The target is a colicin D immunity protein domain-containing protein from an unclassified Curtobacterium, possibly a single domain of it: MIDDGTRARGNIAHAQRLILLLQSGATSFRVFCSEIENSLRELDGYFDAHGSLIDSWEYFETVNALMLESEAFRPDVRTVEQHVNRLRENLMRLSETSSGE

The starting design is a helical minibinder of 83 residues: MSRLEEERERREIRWEIIGELAEEFFEAIEEYAETHDPEEVKEEVEDDVEATIEEYDLSESEALVVEHRVGAQFEEVAEEMEQ

Predicted complex (target, then binder):
Amino acid sequence: MIDDGTRARGNIAHAQRLILLLQSGATSFRVFCSEIENSLRELDGYFDAHGSLIDSWEYFETVNALMLESEAFRPDVRTVEQHVNRLRENLMRLSETSSGE
Amino acid sequence: MSRLEEERERREIRWEIIGELAEEFFEAIEEYAETHDPEEVKEEVEDDVEATIEEYDLSESEALVVEHRVGAQFEEVAEEMEQ
């Protein structure tokens, strides 16, 4: 790997695009949960661990698992929006930190 | 060890605890239903789940798992009670 900082910035941008795709309706929530979980895993080690990012990662991982376990499972829409918004804000903050000195 | 790997390991330990709690709820629901109607069972289950979430300081995700699994068991029991 040439540069871990470049990889982190790339993964942040990817996660931000996933959020835009979800909010525009271009991807399903199920696909979003699967893809966002992987994106956040790739950011591991580059963000100061704080509860909001870990909580959102855990939330999407849990919802994805429950949807696989039960076709009838439906997450609460407002809770989903809450975590998406928290993730957006934290990704923006990480983007500023990763490009700073 | 990464931050997410640490949280995954903590979650694995807490998932064992959650499994034990869910098992206790399944047993209690079946026993309580023998002497109570579905609305009484529902209220007791909801109260017990809420108390458990607070007692064990379950995360939002852990609480979601408990609520879903216990709720599914209650629905099965409630359908049987109405027959």

The site is a largely helical surface that mixes acidic and hydrophobic side chains. The binder's first helix lies against target Asp44, Phe47, Trp57, Glu58 and Glu61, and its third against target Thr62, Leu66, Glu69, Phe73 and His83. All structures and effects on binding described here come from computation, not experiment. Each mutant is built on and compared with the current lead, initially the starting design.

With Arg8Gln, Ser59Ala and Glu60Gln, the binder is expected to bind less tightly. In the lead, Arg8 rests on target Trp57 and pairs with target Glu61, while Ser59 and Glu60 hydrogen-bond to target Glu58 and His83, respectively. The mutant cannot be placed reliably, so the cost cannot be traced to any one substitution.

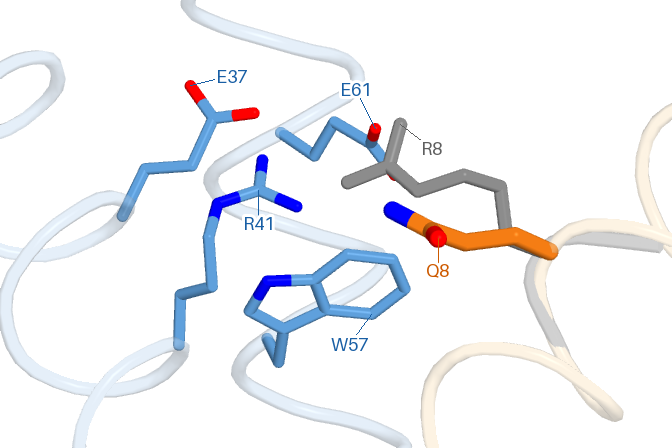
Arg8Gln beside target Glu37, Arg41, Trp57 and Glu61, with the old side chain gray, the new one orange and target residues blue. Only one of the repeated predictions is pictured each time, with dashes for its possible hydrogen bonds; a bond that most other predictions lack is treated as absent in the text.

In the model, Ser2Asp and Glu60Tyr render the binder less sticky toward the target. The new pose is uncertain. An aspartate might be repelled by target Asp44, to which Ser2 hydrogen-bonds, and tyrosine removes the carboxylate that engages target His83. Either could be responsible.

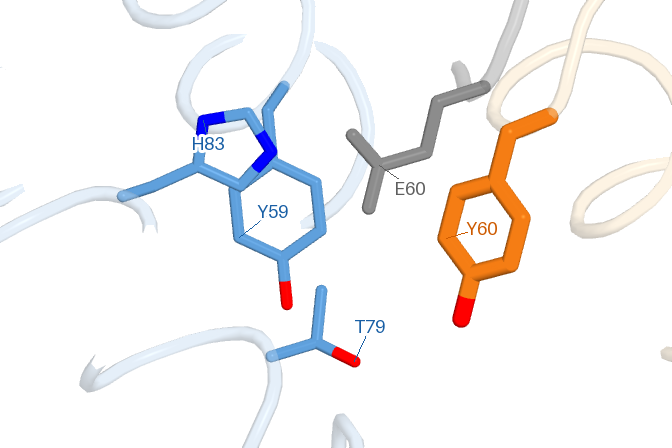
Glu60Tyr near target Tyr59, Thr79 and His83.

Computed against the current lead, Leu4Arg, Ser59Asn and Leu64Val together are positive for binding. Arg4 keeps target Asp44 but gives up the leucine's packing on target Arg41, Phe47 and Trp57. Asn59 preserves the hydrogen bond to target Glu58, and Val64 still meets target Leu66 and Phe73. Binder Glu60 gains a salt bridge to target Arg86. These contacts do not single out a cause, and all three substitutions pass into the new lead.

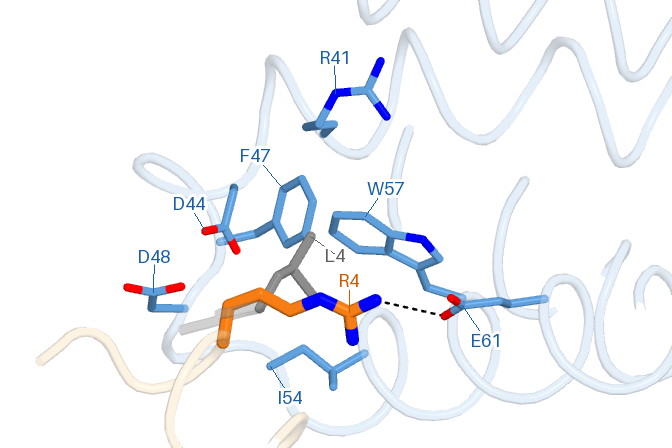
Leu4Arg among target Arg41, Asp44, Phe47 and Trp57.

Provided Glu5Asp and Glu7Arg are present, the binder's hold is predicted to tighten. Position 5 has no lasting contact before or after. At position 7, an unengaged glutamate gives way to an arginine that forms a salt bridge with target Asp48. Charge reversal beside an acidic surface is a plausible explanation, though it is not tested alone. Both substitutions are kept.

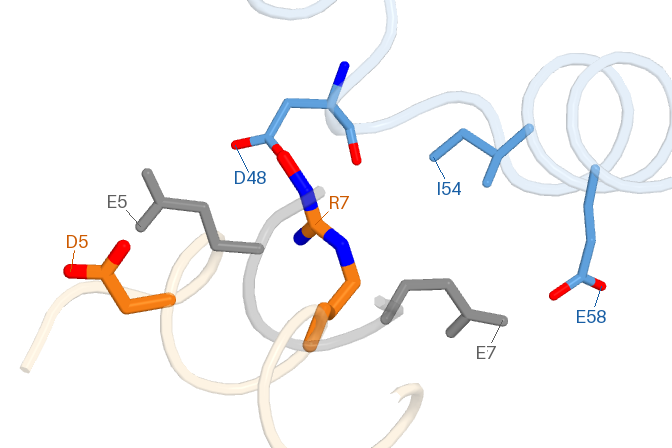
Glu7Arg and Glu5Asp, with target Asp48, Ile54 and Glu58.

With Arg7Val, weaker binding is expected. Valine packs on target Ile54 and Trp57 but cannot pair with target Asp48, which binder Arg3 takes over. Binder Arg11 and Trp15 also lose their polar links to target Glu58. The added hydrophobic contact apparently does not repay the loss of a long, positive side chain.

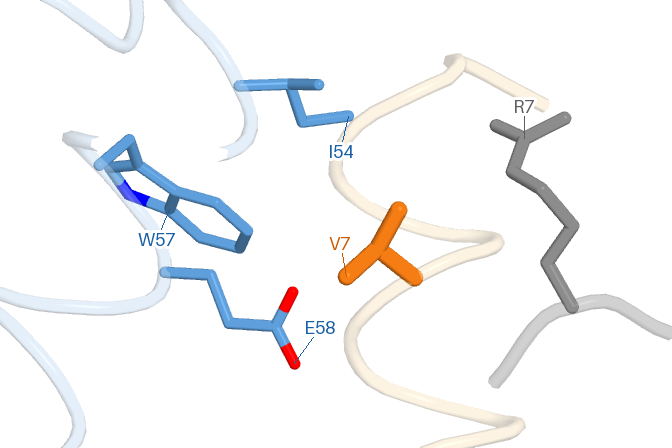
Arg7Val near target Ile54, Trp57 and Glu58, with the old binder laid onto the new pose.

The combination of Arg10Glu, Val64Leu and Arg69Tyr makes the modelled binder far less sticky. Position 10 stays out of contact, leucine meets the same target residues as valine, and Tyr69 gains a hydrogen bond to target Glu69. However, binder Arg11 loses its salt bridge to target Glu58, and binder Glu62 now lies near that same acid. Removing two arginines and adding a glutamate may make the binder too negative for this surface.

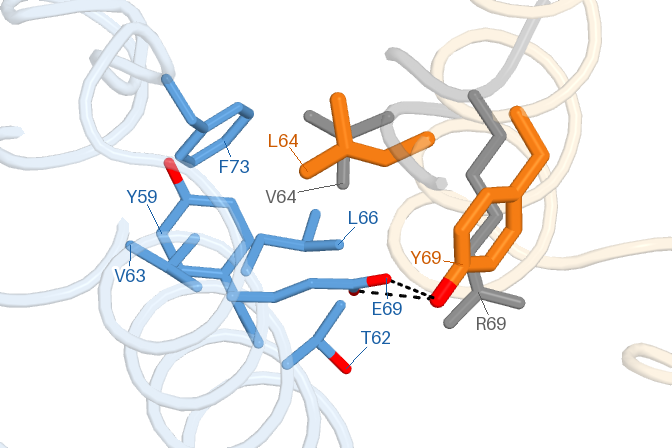
Val64Leu and Arg69Tyr, with target Leu66, Glu69 and Phe73.

Relative to the current lead, Arg4His is computed to be negative for binding. The arginine only grazes target Asp44, Gly45 and Asp48, whereas histidine packs on target Asp44 and Trp57 and makes a backbone hydrogen bond to the former. Closer contact is evidently not enough. The lost positive charge may matter, as may the lost hydrogen bond from binder Trp15 to target Glu58.

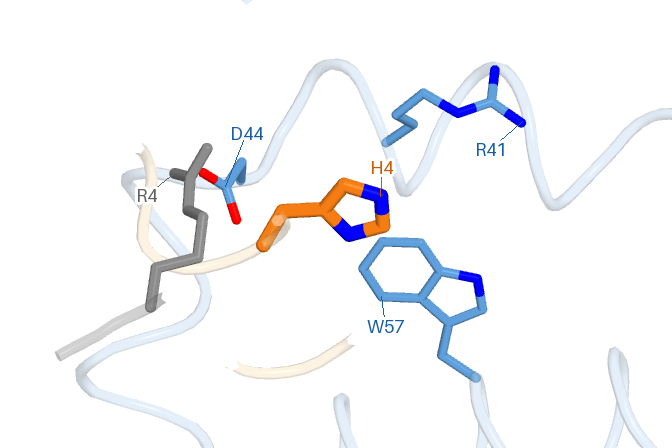
Arg4His near target Arg41, Asp44 and Trp57, with the old binder laid onto the new pose.

When Ser61Phe, Val65Ala and Arg69Ala are present, the predicted hold loosens greatly. No dependable pose emerges. In the lead, Ser61 sits against target Glu58 and Thr62 and hydrogen-bonds to the backbone of target Tyr59, a niche probably too tight for a phenyl ring. Val65 is peripheral and Arg69 has no persistent partner, but neither substitution can be cleared of blame.

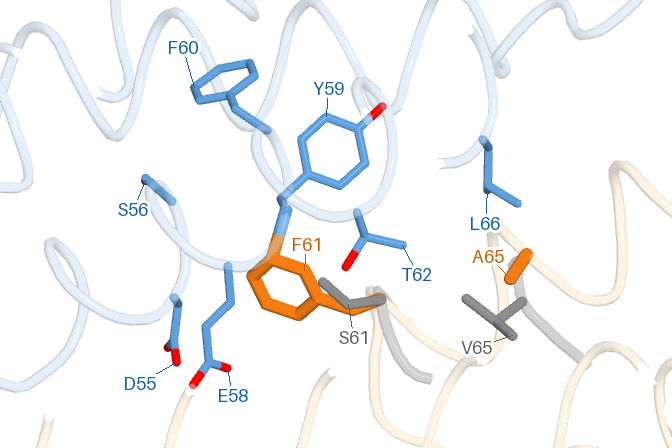
Ser61Phe and Val65Ala, with target Glu58, Tyr59, Thr62 and Leu66.

With Glu16Ile and Arg69Trp, the binder is expected to bind less tightly. Neither position touches the target consistently, before or after, so the contacts offer no explanation.

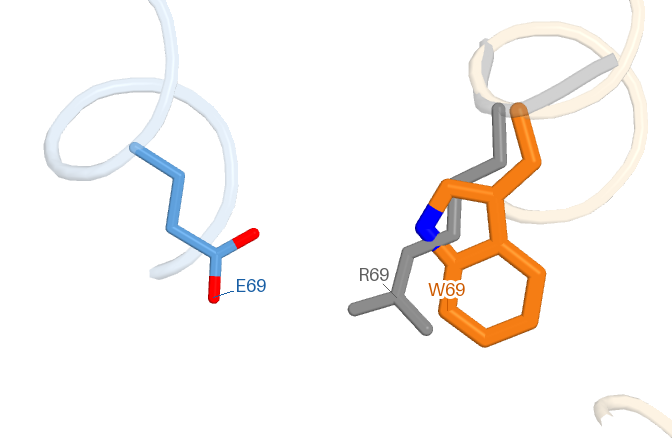
Arg69Trp near target Glu69.

Arg69Ser alone renders the binder much less sticky in the model. Its placement also becomes uncertain. Although Arg69 has no stable contact in the current lead, it pairs with target Glu69 in the starting design. An intermittent or longer-range attraction would fit this result and the setbacks of the mutants carrying tyrosine, alanine or tryptophan here.

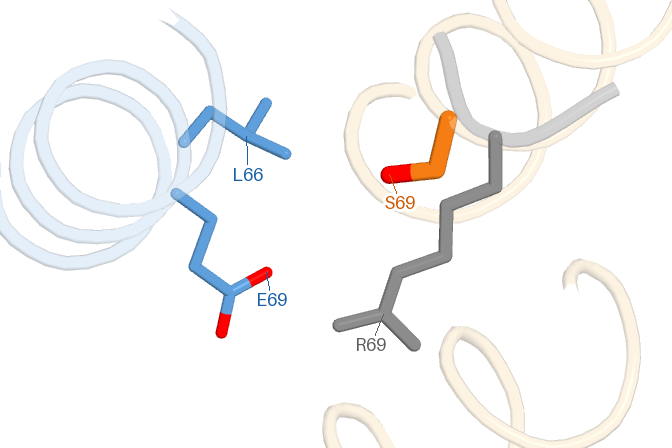
Arg69Ser beside target Leu66 and Glu69.

Set against the current lead, Arg4Ile is computed to favor binding. In place of the arginine's glancing contacts, isoleucine packs on target Leu40, Arg41 and Trp57, and the pose shifts. Binder Ser2 and Asp5 now engage target Arg41, and binder Arg7 pairs with target Asp55, while some contacts with target Glu58 and Leu66 lapse. A branched aliphatic group seems to suit this patch better than arginine or histidine. The original leucine occupied much the same place, but was replaced only alongside other substitutions. This mutant becomes the lead.

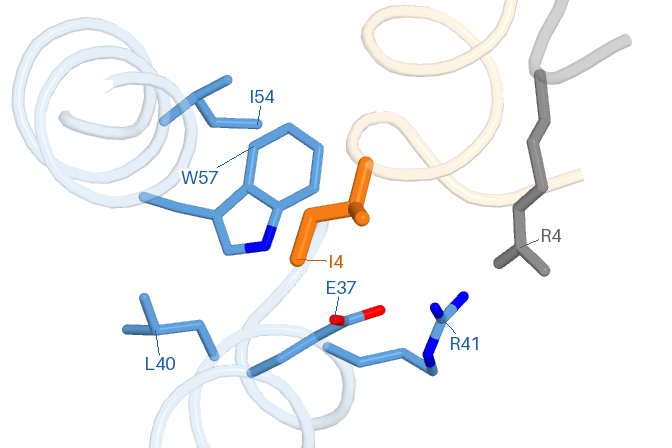
Arg4Ile among target Glu37, Leu40, Arg41 and Trp57, with the old binder laid onto the new pose.

Once Glu60Val is present, the hold is predicted to loosen sharply. Glu60 lies against target Tyr59 and hydrogen-bonds to target His83. Valine is shorter and has no side-chain acceptor, which probably explains the loss, although the mutant's pose is too doubtful to inspect.

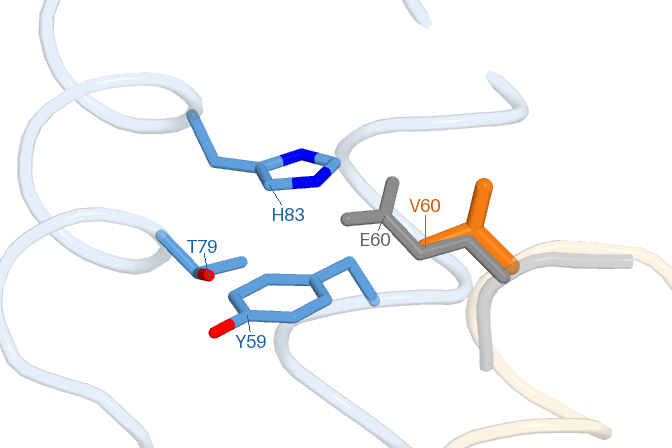
Glu60Val near target Tyr59, Thr79 and His83.

With Val64Tyr, far weaker binding is expected. Valine touches target Phe73, and tyrosine reaches target Leu66 as well, but binder Glu60 loses its packing on target Tyr59. The large ring may crowd this part of the interface and disturb its neighbor.

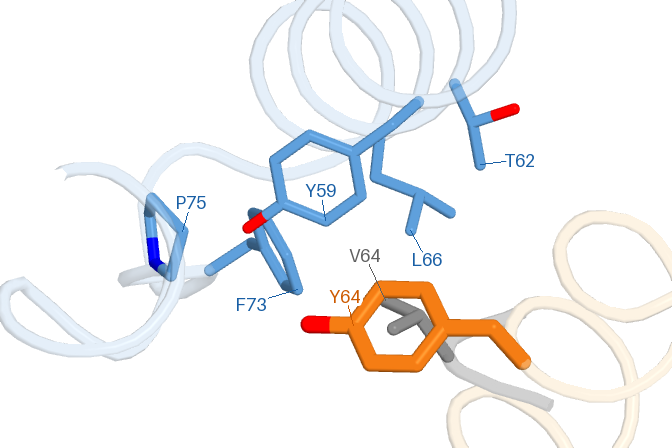
Val64Tyr among target Tyr59, Leu66 and Phe73.

In the model, Arg7His, Arg11His and Val64Leu leave the binder less sticky. Arg7 lies across target Ile54, Trp57 and Glu58 and forms salt bridges with target Asp55 and Glu58; of these, His7 keeps only Ile54. His11 trades a salt bridge with target Glu61 for a hydrogen bond to target Thr62, and Leu64 adds contact with target Leu66. The lost ion pairs are the likeliest cause, though the effects are not separated.

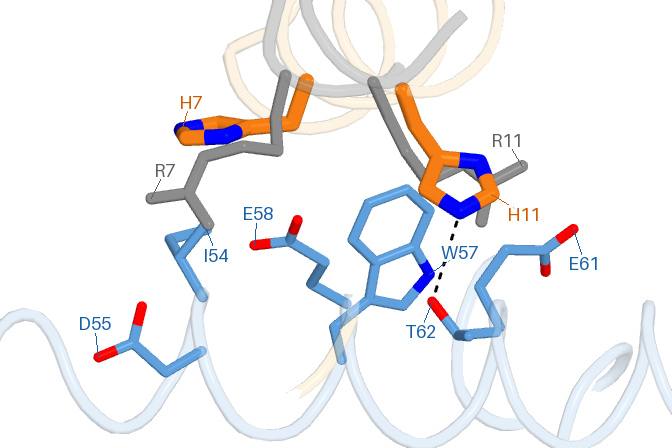
Arg7His and Arg11His, with target Ile54, Asp55, Glu58, Glu61 and Thr62.

Compared with the current lead, Arg8Met is computed to be about neutral for binding. Methionine keeps the packing on target Trp57 and sheds both a salt bridge with target Glu37 and an unfavorable approach to target Arg41. The attraction and repulsion may roughly cancel. The lead retains arginine.

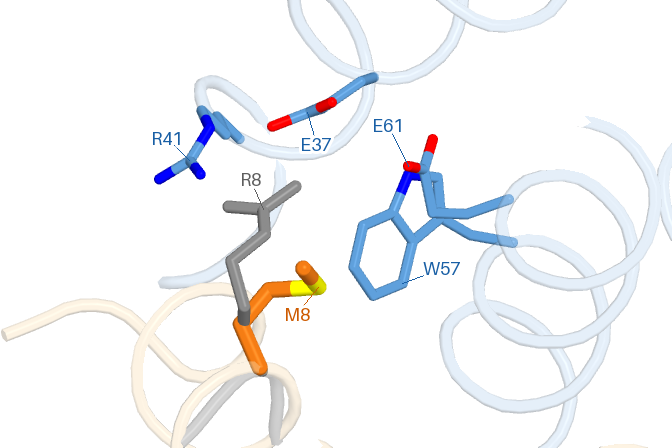
Arg8Met beside target Glu37, Arg41, Trp57 and Glu61.

Provided Arg7Phe is present, the predicted hold loosens greatly. The ring still packs on target Trp57 and Glu58, but leaves target Ile54 and cannot form the salt bridges to target Asp55 and Glu58. As with valine and histidine, packing without a full positive charge appears insufficient here.

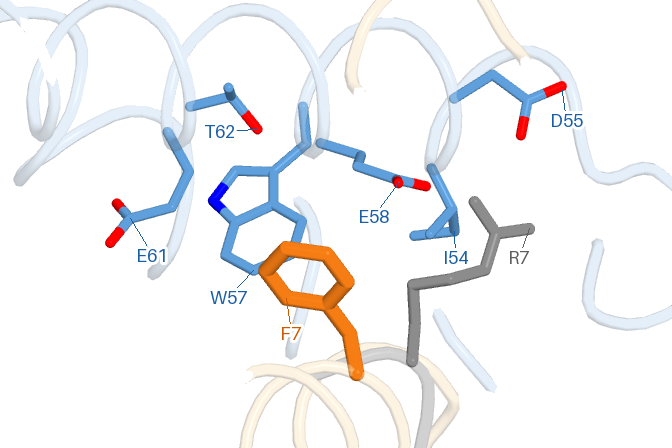
Arg7Phe near target Ile54, Asp55, Trp57 and Glu58.

With Glu60Lys, the binder is expected to bind much less tightly. Lysine keeps neither the packing on target Tyr59 nor the hydrogen bond to target His83, and finds no other regular partner. Although much of the site is acidic, this corner, near target Arg86, seems to call for a carboxylate.

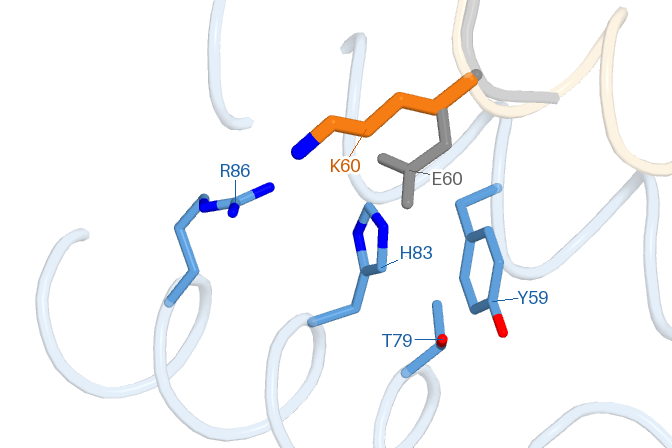
Glu60Lys with target Tyr59, Thr79, His83 and Arg86.

Arg3Ala renders the modelled binder stickier toward the target. Arginine packs on target Asp44 and His50 and hydrogen-bonds to the histidine. Alanine retains the backbone hydrogen bond to target Asp44 and settles against target Phe47 and Ala49, while binder Arg7 gains a hydrogen bond to the backbone of that target alanine. The small side chain probably lets the helix tip nestle into the target's loop. The substitution is kept.

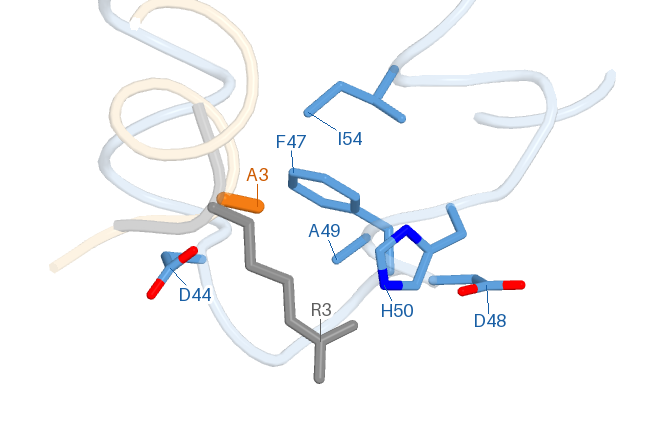
Arg3Ala among target Asp44, Phe47, Ala49 and His50.

This mutant is the best design overall and is predicted to bind far better than the start, with a confidently modelled interface. It differs from the start by Arg3Ala, Leu4Ile, Glu5Asp, Glu7Arg, Ser59Asn and Leu64Val.

Its sequence is: MSAIDERRERREIRWEIIGELAEEFFEAIEEYAETHDPEEVKEEVEDDVEATIEEYDLNESEAVVVEHRVGAQFEEVAEEMEQ

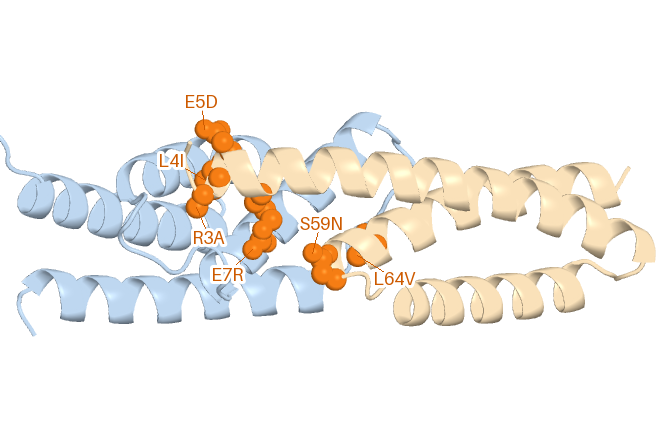
The whole final complex, with the target pale blue, the binder pale orange and side chains that differ from the start as orange spheres.

On the binder's first helix, the predictions favor a small residue at position 3 against target Phe47 and Ala49, isoleucine at 4 against target Leu40 and Trp57, and arginine at 7, where it both packs and pairs with target Asp55 and Glu58. Position 8 accepts arginine or methionine over target Trp57. Binder Asp5 and Arg11 complement target Arg41 and Glu61, though neither is tested alone.

On the third helix, they favor glutamate at 60 facing target His83, a compact hydrophobic residue at 64 beside target Phe73, and arginine at 69 opposite target Glu69. A small polar residue at 61 is probably also preferred. The substitutions to avoid are those that remove the charge at 7, 60 or 69 or put a bulky ring at 64, even when they add a contact.